Residue-by-residue redesign of a 63-residue minibinder against a carboxymuconolactone decarboxylase-like protein

The chemical problem here is a mixed surface. The target is a carboxymuconolactone decarboxylase-like domain-containing protein, and the site is almost entirely helical. It puts greasy residues (Met49, Val53, Pro100, Ile104) close to acids (Asp47, Asp55, Glu144, Glu148, Glu152) and a few basic groups (Lys48, Arg107, His151). A binder has to cover the greasy part without leaving charges badly matched around it. All the structures below are models, and every effect on binding comes from a computed score of the interface, not from an experiment. Whether any of these designs really binds is unknown.

Target sequence: MPARLPGDGHALGCRRPREGGTPMAVSKNYKKGSEIRGKLMGKAYADKMSATVYDDPMMKKFGDYAREAVFGMLWARPGLDLKTKALICVVSDTAQARWPELAIHLRFARNTGWTENELSEALMHMCGYVGLPAVREAMLTAKEVFAEMKHEAKGKKK

Starting binder sequence: STRFERAERELRKALYLTTDPDYVRRAADEFQAQARRLGVDPADYSLSEEKVNLGIRILEEAR

Co-folded model of the target and the binder:
Amino acid sequence: MPARLPGDGHALGCRRPREGGTPMAVSKNYKKGSEIRGKLMGKAYADKMSATVYDDPMMKKFGDYAREAVFGMLWARPGLDLKTKALICVVSDTAQARWPELAIHLRFARNTGWTENELSEALMHMCGYVGLPAVREAMLTAKEVFAEMKHEAKGKKK
Amino acid sequence: STRFERAERELRKALYLTTDPDYVRRAADEFQAQARRLGVDPADYSLSEEKVNLGIRILEEAR
Repeated sequence: MPARLPGDGHALGCRRPREGGTPMAVSKNYKKGSEIRGKLMGKAYADKMSATVYDDPMMKKFGDYAREAVFGMLWARPGLDLKTKALICVVSDTAQARWPELAIHLRFARNTGWTENELSEALMHMCGYVGLPAVREAMLTAKEVFAEMKHEAKGKKK
Repeated sequence: STRFERAERELRKALYLTTDPDYVRRAADEFQAQARRLGVDPADYSLSEEKVNLGIRILEEAR
């Protein structure tokens, strides 16, 4: 059996029918979204994801929509900072048992200023609301992400 | 098979988890071995050797 089921059934709408409404240029929301996405992910991670996950035409439509709508319109909203939005995503992923997505959003959280200890305390707090099994998996995911980001920091050339 | 399914899952996890090209390479090698053993084309899983190797090179060049 394949490792995952067919996705959302919304793939038909992933590519914008009117590429930015202006055939000669990408939309301002797409440009803004790309900048925020790069800030949240870091350049190397973002480039790898683009090359290995969002590279084929089907997945590119999905990734392009996310850049414009999710990053360019939701993450760009004033009134709540990127750091707080990242924590919301960590909590939501944990509650829904979306471990691959949690790994991505833990990276966002670290890149926007959450410490490892603060994130572990946030996950501990969730024990009372989503139960110990879900939090255990989230904590194990967090350990992996923290270890990987420490390795990345030490791997700089010079 | 169960070993193939695990190898696929571990490679997808590596691609989402890390920017360590050696980690990705180890997971990719196991997946390719299992795919060869079963006669499975990695491209049918969107994990072609070419694509995964491009990801590894991106990570190596970013060091």

The starting binder meets the target mainly through helix 1 and the loop after it (Lys13 to Asp20), with helix 3 (Lys51 to Leu59) alongside and Tyr23 of helix 2 at the edge. Each trial altered the current lead, which at first was this starting design.

Trial 1. The substitutions were Leu15Phe/Tyr23Asp/Lys51Met. In the binder, Leu15 packed on target Thr52 and its backbone hydrogen-bonded to Lys48, Tyr23 packed on Glu148, and Lys51 packed on Thr52 and formed a salt bridge with Asp55. Predicted effect on target engagement: greatly reduced relative to the current lead, which stayed in place. The model found no reliable placement for the variant, so there are no new contacts to read. One likely contributor is charge, since Tyr23Asp offers an acid to Glu148 and Lys51Met removes the partner of Asp55.

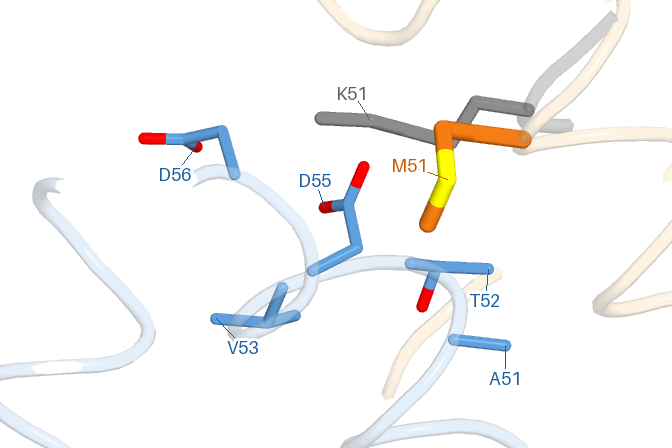
Close-up of Lys51Met, laid onto the earlier design's pose, with the old side chain in gray, the new one in orange and target residues including Thr52 and Asp55 in blue. Here and below, any dashes link polar atoms that lie close in one sampled model; a bond that most other predictions lack is treated as absent in the text.

Trial 2. The substitutions were Leu15Ile/Thr18Val/Arg63Glu. Leu15 was as described above. Thr18, in the loop after helix 1, packed on Glu148 and hydrogen-bonded to it, while its backbone bonded to Lys48. Arg63, at the chain end, had no steady contact. When you put these three into the binder, predicted affinity for the target falls sharply, so the lead did not change. No trustworthy complex came out of the modelling. Valine is about the size of threonine but has no hydroxyl, so losing the polar link to Glu148 may be part of the cause.

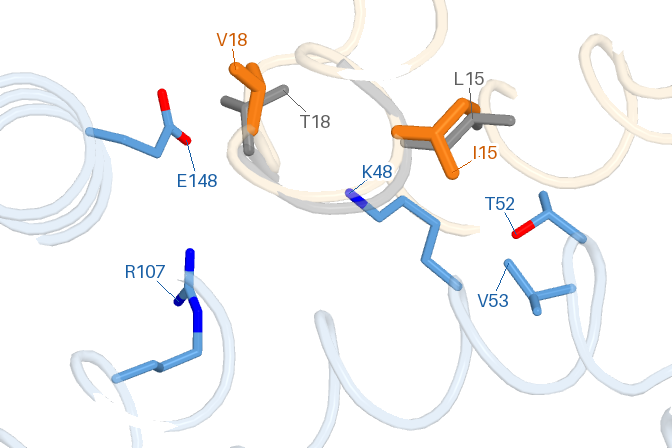
Close-up of Thr18Val and Leu15Ile, with target residues including Lys48, Thr52 and Glu148.

Trial 3. The substitutions were Tyr16Asn/Gln34Glu. Tyr16, in the middle of helix 1, packed on Met49, Val53, Pro100 and Ile104, and its backbone hydrogen-bonded to Tyr45. Gln34, on helix 2, had no steady contact. The pair is expected to improve binding by a large margin, and it became the current lead. Asn16 kept the backbone bond to Tyr45, still packed on Ile104, and gained a side-chain hydrogen bond to the backbone of Pro100. Glu34 touched nothing. A smaller, polar side chain probably suits this spot better than a bulky aromatic one, though the two changes were not separated.

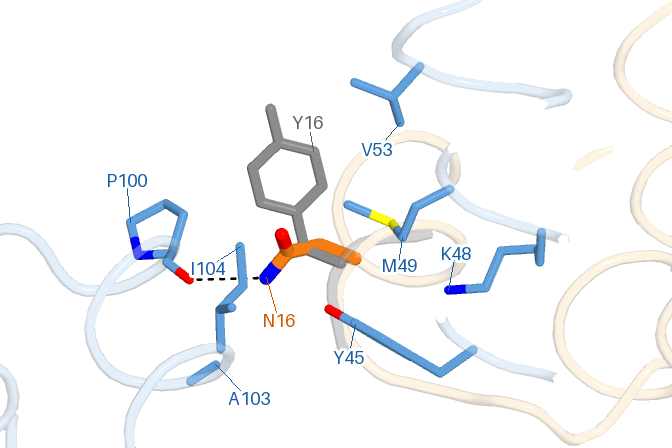
Close-up of Tyr16Asn, with target residues including Tyr45, Met49, Pro100 and Ile104.

Trial 4. The substitutions were Lys13Ile/Thr18Gln. Lys13, on helix 1, formed a salt bridge with Glu144, and Thr18 held Lys48 and Glu148 as before. Were the binder to take on this pair, the predicted result would be a large loss of binding, so the lead from Trial 3 was kept. The variant could not be placed with any certainty. Isoleucine has no charge to offer Glu144, which may account for some of the loss.

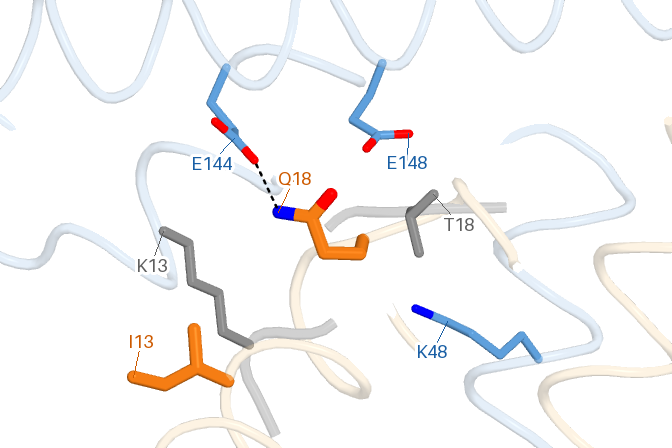
Close-up of Thr18Gln and Lys13Ile, with target residues Lys48, Glu144 and Glu148.

Trial 5. The substitutions were Lys13Met/Leu15Met/Asp20Tyr. Lys13 paired with Glu144, Leu15 packed on Thr52, and Asp20, at the end of the loop, packed on His151 and hydrogen-bonded to it. With all three introduced, the predicted affinity of the binder for the target fell steeply, and the lead stood. Again the model gave no dependable pose. Methionine, like isoleucine, is uncharged, so the lost partner for Glu144 is a reasonable suspect, but the other two changes could matter as much.

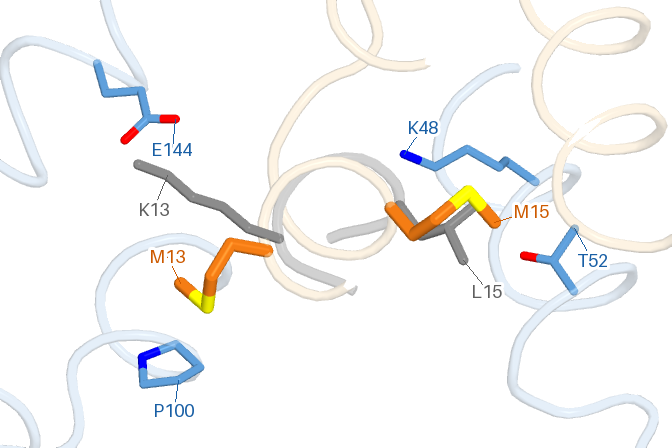
Close-up of Leu15Met and Lys13Met, with target residues Lys48, Thr52, Pro100 and Glu144.

Trial 6. The substitutions were Thr18Tyr/Thr19His/Ile58Arg. Thr18 bonded to Lys48 and Glu148, Thr19 packed on Tyr45 and Glu152 and hydrogen-bonded to Glu152, and Ile58, on helix 3, packed on Asp47 and Lys48. Predicted effect on target engagement: far below the current lead, which was retained. The complex did not settle into a believable arrangement. All three new side chains are larger than the ones they replaced, so crowding is a plausible cause.

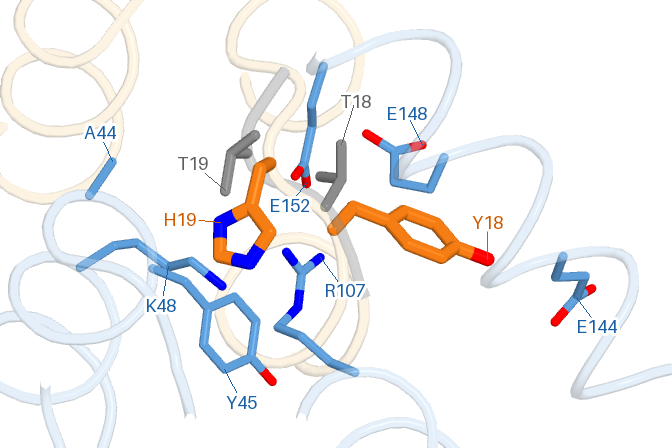
Close-up of Thr18Tyr and Thr19His, laid onto the earlier design's pose, with target residues including Tyr45, Lys48, Glu148 and Glu152.

Trial 7. The substitutions were Asp20Ser/Ile58Met/Leu59Ala. Asp20 bonded to His151, Ile58 packed on Asp47 and Lys48, and its neighbor Leu59 packed on Ala44 and Lys48. When you put this set into the binder, predicted affinity drops a long way, so nothing was carried forward. No pose was secure enough to interpret. Alanine is much smaller than leucine, so Leu59Ala probably gives up greasy contact on helix 3.

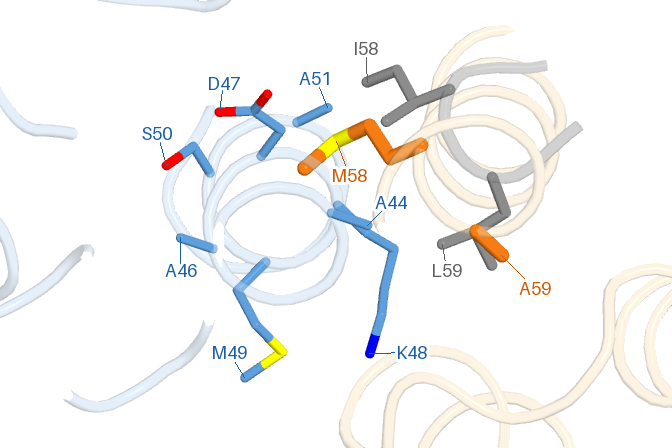
Close-up of Ile58Met and Leu59Ala, laid onto the earlier design's pose, with target residues including Ala44, Asp47 and Lys48.

Trial 8. The substitutions were Asp20Ser/Ser46Gln. Asp20 packed on and hydrogen-bonded to His151, while Ser46, in the loop before helix 3, only grazed Thr52 and Asp56. The pair is expected to weaken binding, plainly but less drastically than the failures above, and the lead held. Ser20 made only glancing contact with Glu148 and His151, and Gln46 brushed Asp56 alone. Thr19 gained a backbone hydrogen bond to Glu152, which evidently did not compensate. Serine has no negative charge to set against His151, a likely part of the loss.

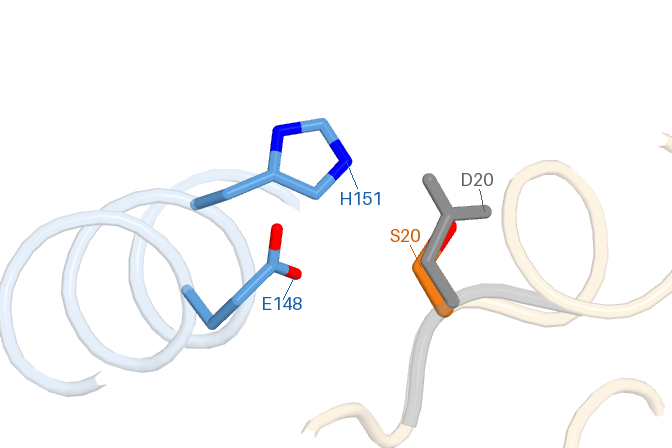
Close-up of Asp20Ser, with target residues Glu148 and His151.

Trial 9. The substitutions were Asn16Tyr/Gly55His/Arg63Trp. Asn16 packed on Ile104 and held the backbones of Tyr45 and Pro100, Gly55 on helix 3 lay lightly against Lys48 and Thr52, and Arg63 was free of the target. Were the binder to take on these changes, the predicted result would be a severe loss of binding, so Asn16 remained in the lead. The model offered no firm placement. Each new side chain is bulky and aromatic, and lack of room is one possible reason.

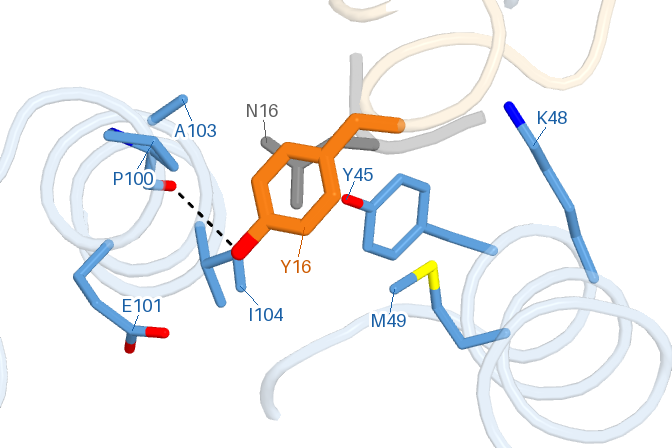
Close-up of Asn16Tyr, with target residues including Tyr45, Met49, Pro100 and Ile104.

Trial 10. The substitutions were Leu17Met/Lys51Asn. Leu17, on helix 1, packed on Glu144 and Val145, with its backbone hydrogen-bonded to Arg107. Lys51 packed on Thr52 and Asp55 and formed a salt bridge with Asp55. With both introduced, predicted affinity fell heavily and the lead was unchanged. The resulting complex was too uncertain to describe. Asparagine is neutral and shorter than lysine, so the lost attraction to Asp55 may have contributed.

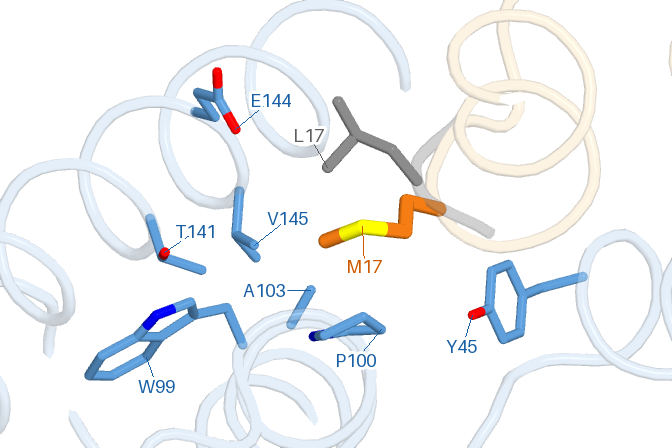
Close-up of Leu17Met, laid onto the earlier design's pose, with target residues including Pro100, Glu144 and Val145.

Trial 11. The substitutions were Lys13Glu/Thr18Val/Asp20Glu. Lys13 paired with Glu144, Thr18 bonded to Lys48 and Glu148, and Asp20 bonded to His151. Predicted effect on target engagement: strongly reduced relative to the current lead, which carried on. No convincing pose emerged. Lys13Glu reverses the charge facing Glu144, so repulsion there is a likely factor.

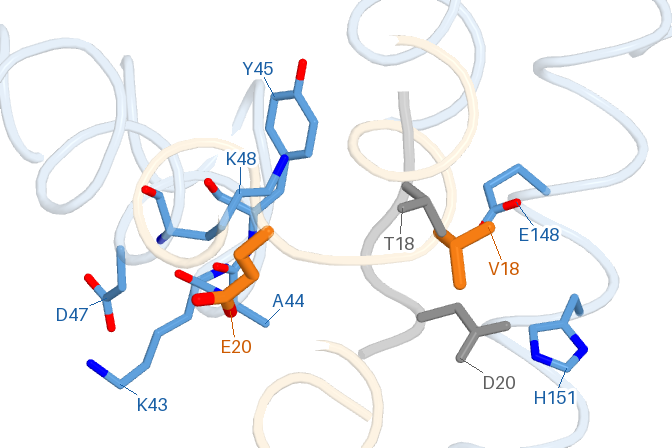
Close-up of Thr18Val and Asp20Glu, laid onto the earlier design's pose, with target residues including Lys48, Glu148 and His151.

Trial 12. The substitutions were Asn16Tyr/Tyr23Arg. Asn16 had its contacts with Tyr45, Pro100 and Ile104, and Tyr23, on helix 2, now merely skimmed Glu148. When you put this pair into the binder, predicted affinity falls by a wide margin, and the lead was not replaced. This time the contacts could be read. Arg23 formed a salt bridge with Glu148, while Tyr16 kept the backbone bond to Tyr45 and packed on Met49, Pro100 and Ile104. What disappeared was the side-chain hydrogen bond to Pro100, which may outweigh the added greasy contact.

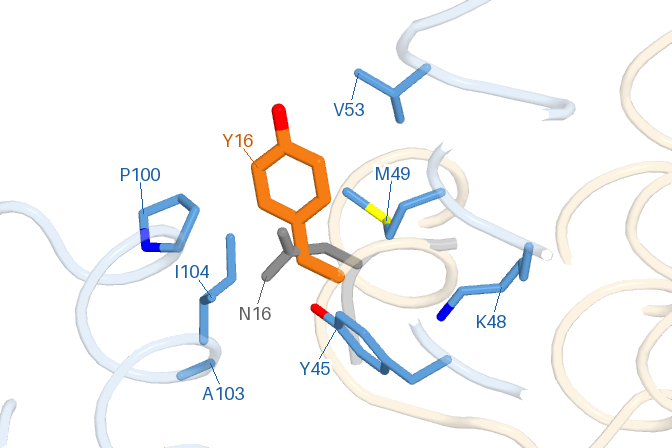
Close-up of Asn16Tyr, with target residues including Tyr45, Met49, Pro100 and Ile104.

Trial 13. The substitutions were Leu59Met/Ala62Tyr. Leu59 packed on Ala44 and Lys48, and Ala62, near the end of helix 3, just reached Ala44. The pair is expected to weaken binding greatly, so the lead persisted. Yet Met59 still packed on Lys48, Tyr62 packed on Lys43, Ala44 and Asp47 and hydrogen-bonded to Asp47, and Thr19 gained contact with Ala44 and a backbone bond to Glu152. The contacts do not explain so large a drop.

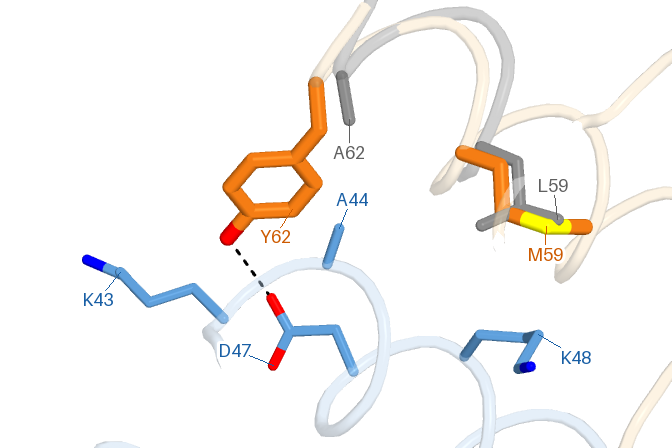
Close-up of Ala62Tyr and Leu59Met, with target residues Lys43, Ala44, Asp47 and Lys48.

Trial 14. The substitutions were Tyr23Arg/Leu38Ala/Leu54Lys. Tyr23 skimmed Glu148, Leu38 on helix 2 had no steady contact, and Leu54 on helix 3 packed on Ala51. Were the binder to take on all three, the predicted result would be a clear improvement in binding, and this became the current lead. Arg23 packed on Glu148 and formed a salt bridge with it, Lys54 still packed on Ala51, and Ala38 touched nothing. Lys51 lost its salt bridge with Asp55. The new opposite-charge pair at Glu148 is the likeliest help, though no trial isolated it.

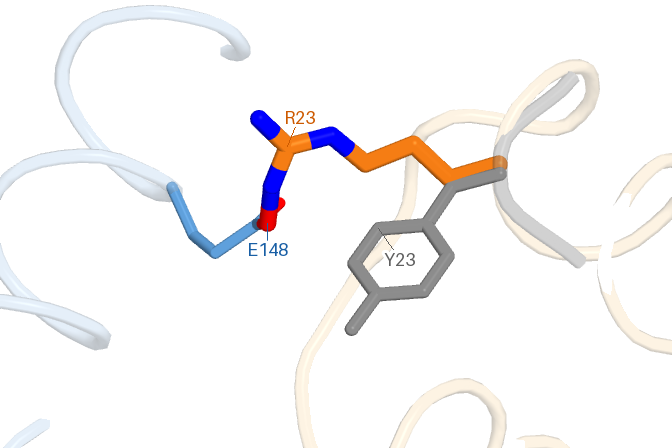
Close-up of Tyr23Arg, with target residue Glu148.

Trial 15. The substitutions were Asn16Tyr/Ser46Gly/Arg57Glu. Asn16 held Tyr45 and Pro100 and packed on Ile104, Ser46 grazed Asp56, and Arg57 on helix 3 had no steady contact. With these introduced, predicted affinity fell far below that of the lead from Trial 14, which stayed. Tyr16 kept its backbone bond to Tyr45 and packed on Met49, Val53 and Ile104, but the hydrogen bond to Pro100 was gone. Gly46 and Glu57 made no steady contact. The lost polar contact at position 16 is again the probable weak point.

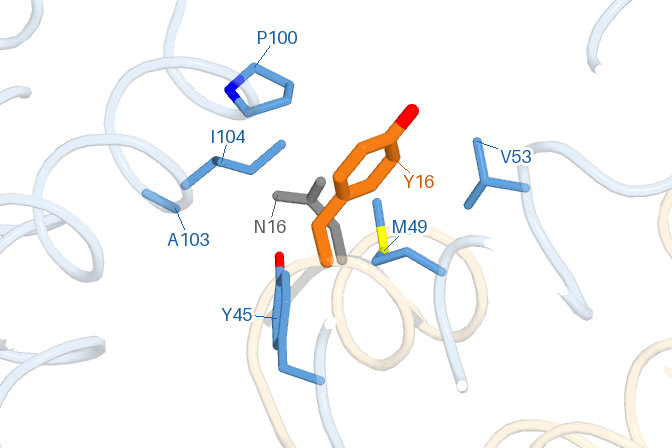
Close-up of Asn16Tyr, with target residues including Tyr45, Met49, Val53 and Ile104.

Trial 16. The substitutions were Ala14Val/Ser46Asp/Ile58Met. Ala14 on helix 1 lightly met Lys48, Ser46 grazed Asp56, and Ile58 packed on Asp47. Predicted effect on target engagement: much reduced relative to the current lead, which was kept. Val14 lost its touch on the target, and Met58 still packed on Asp47. Thr19 gained contact with Ala44, and Lys54 gained a salt bridge with Asp55. Asp46, however, put a negative charge close to Asp56, and that repulsion may be part of the penalty.

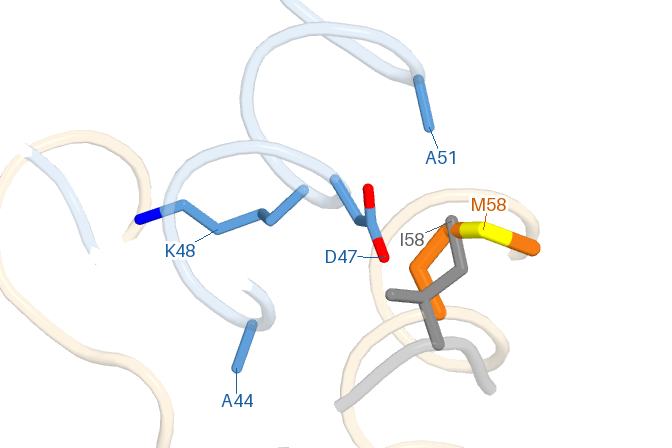
Close-up of Ile58Met, with target residues Ala44, Asp47, Lys48 and Ala51.

Trial 17. The substitutions were Val24Leu/Asp29Asn/Gln32Phe. All three positions are on helix 2, and none of the old residues had a steady contact with the target. When you put them into the binder, predicted affinity rises clearly, and the set was carried forward as the current lead. The new side chains did not touch the target either, so the contacts give no reason for the gain.

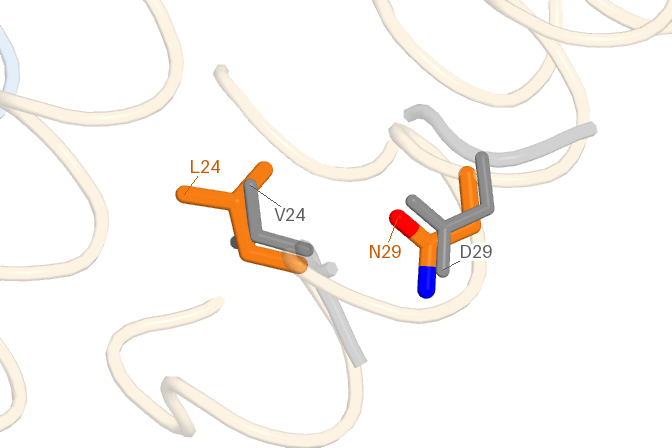
Close-up of Val24Leu and Asp29Asn, with no target residue close enough to be drawn.

Trial 18. The substitutions were Asn16Leu/Lys54Leu/Arg63His. Asn16 held Tyr45 and Pro100 and packed on Ile104, Lys54 packed on Ala51, and Arg63 was free. The set is expected to weaken binding severely, so the lead from Trial 17 stood. Leu16 kept the backbone bond to Tyr45 but packed only on Met49. Leu54 still packed on Ala51, His63 touched nothing, and Lys51 regained its salt bridge with Asp55, while Leu17 lost its packing on Val145 and Glu148. Leucine cannot replace the side-chain hydrogen bond to Pro100, a likely share of the loss.

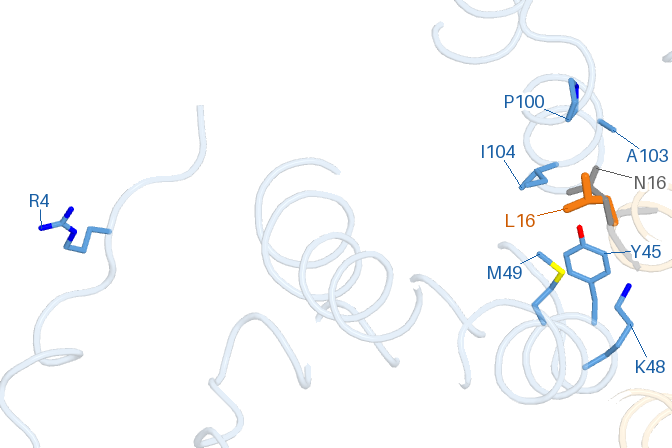
Close-up of Asn16Leu, with target residues including Tyr45, Met49, Pro100 and Ile104.

The best design overall was therefore the one from Trial 17, which combines the changes of Trials 3, 14 and 17 and is predicted to bind far better than the starting binder.

Final binder sequence: STRFERAERELRKALNLTTDPDRLRRAANEFFAEARRAGVDPADYSLSEEKVNKGIRILEEAR

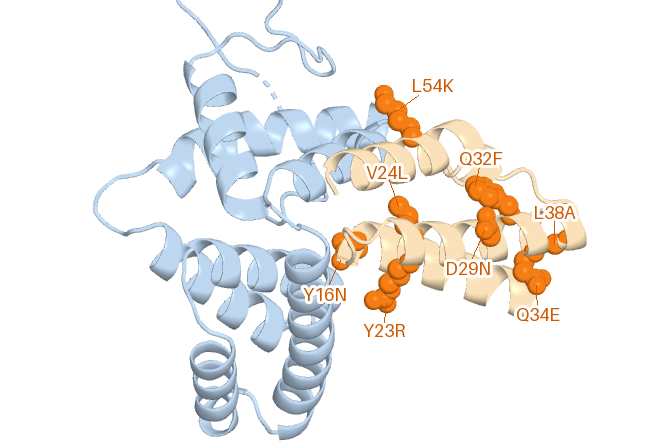
The whole final complex, with the target in pale blue, the binder in pale orange and the side chains that differ from the start as orange spheres.

What does this target want from a binder? The predictions favor a helix 1 and following loop that match the target's charges and polar groups closely. Position 16 gives the most consistent signal. Asparagine was favored, and every design that put tyrosine or leucine there fell far behind, even when the new side chain packed on greasy residues. Those trials all had companion changes, but the Tyr23Arg that accompanied tyrosine in Trial 12 later sat in an improved design, which points to position 16.

Around the acids, the predictions favor a basic residue at 13 for Glu144 and arginine at 23 for Glu148. At 18 and 20, threonine and aspartate outlasted every replacement tried. Lysine at 51 is also the safer choice, although its salt bridge with Asp55 is not essential, since the lead improved in Trial 14 without it. Leucine at 15, 17 and 59 and isoleucine at 58 survived all their trials, so medium-sized greasy side chains look suitable there. Position 54 is less clear, as leucine and lysine both packed on Ala51.

The things to avoid are acids facing Glu144, Glu148 or Asp56, and bulky replacements in the loop at 18 and 19. Most of these lessons come from substitutions made together, so they are best treated as leads to test one at a time. The gain from helix 2, away from the target, is a reminder that contacts alone do not account for every prediction.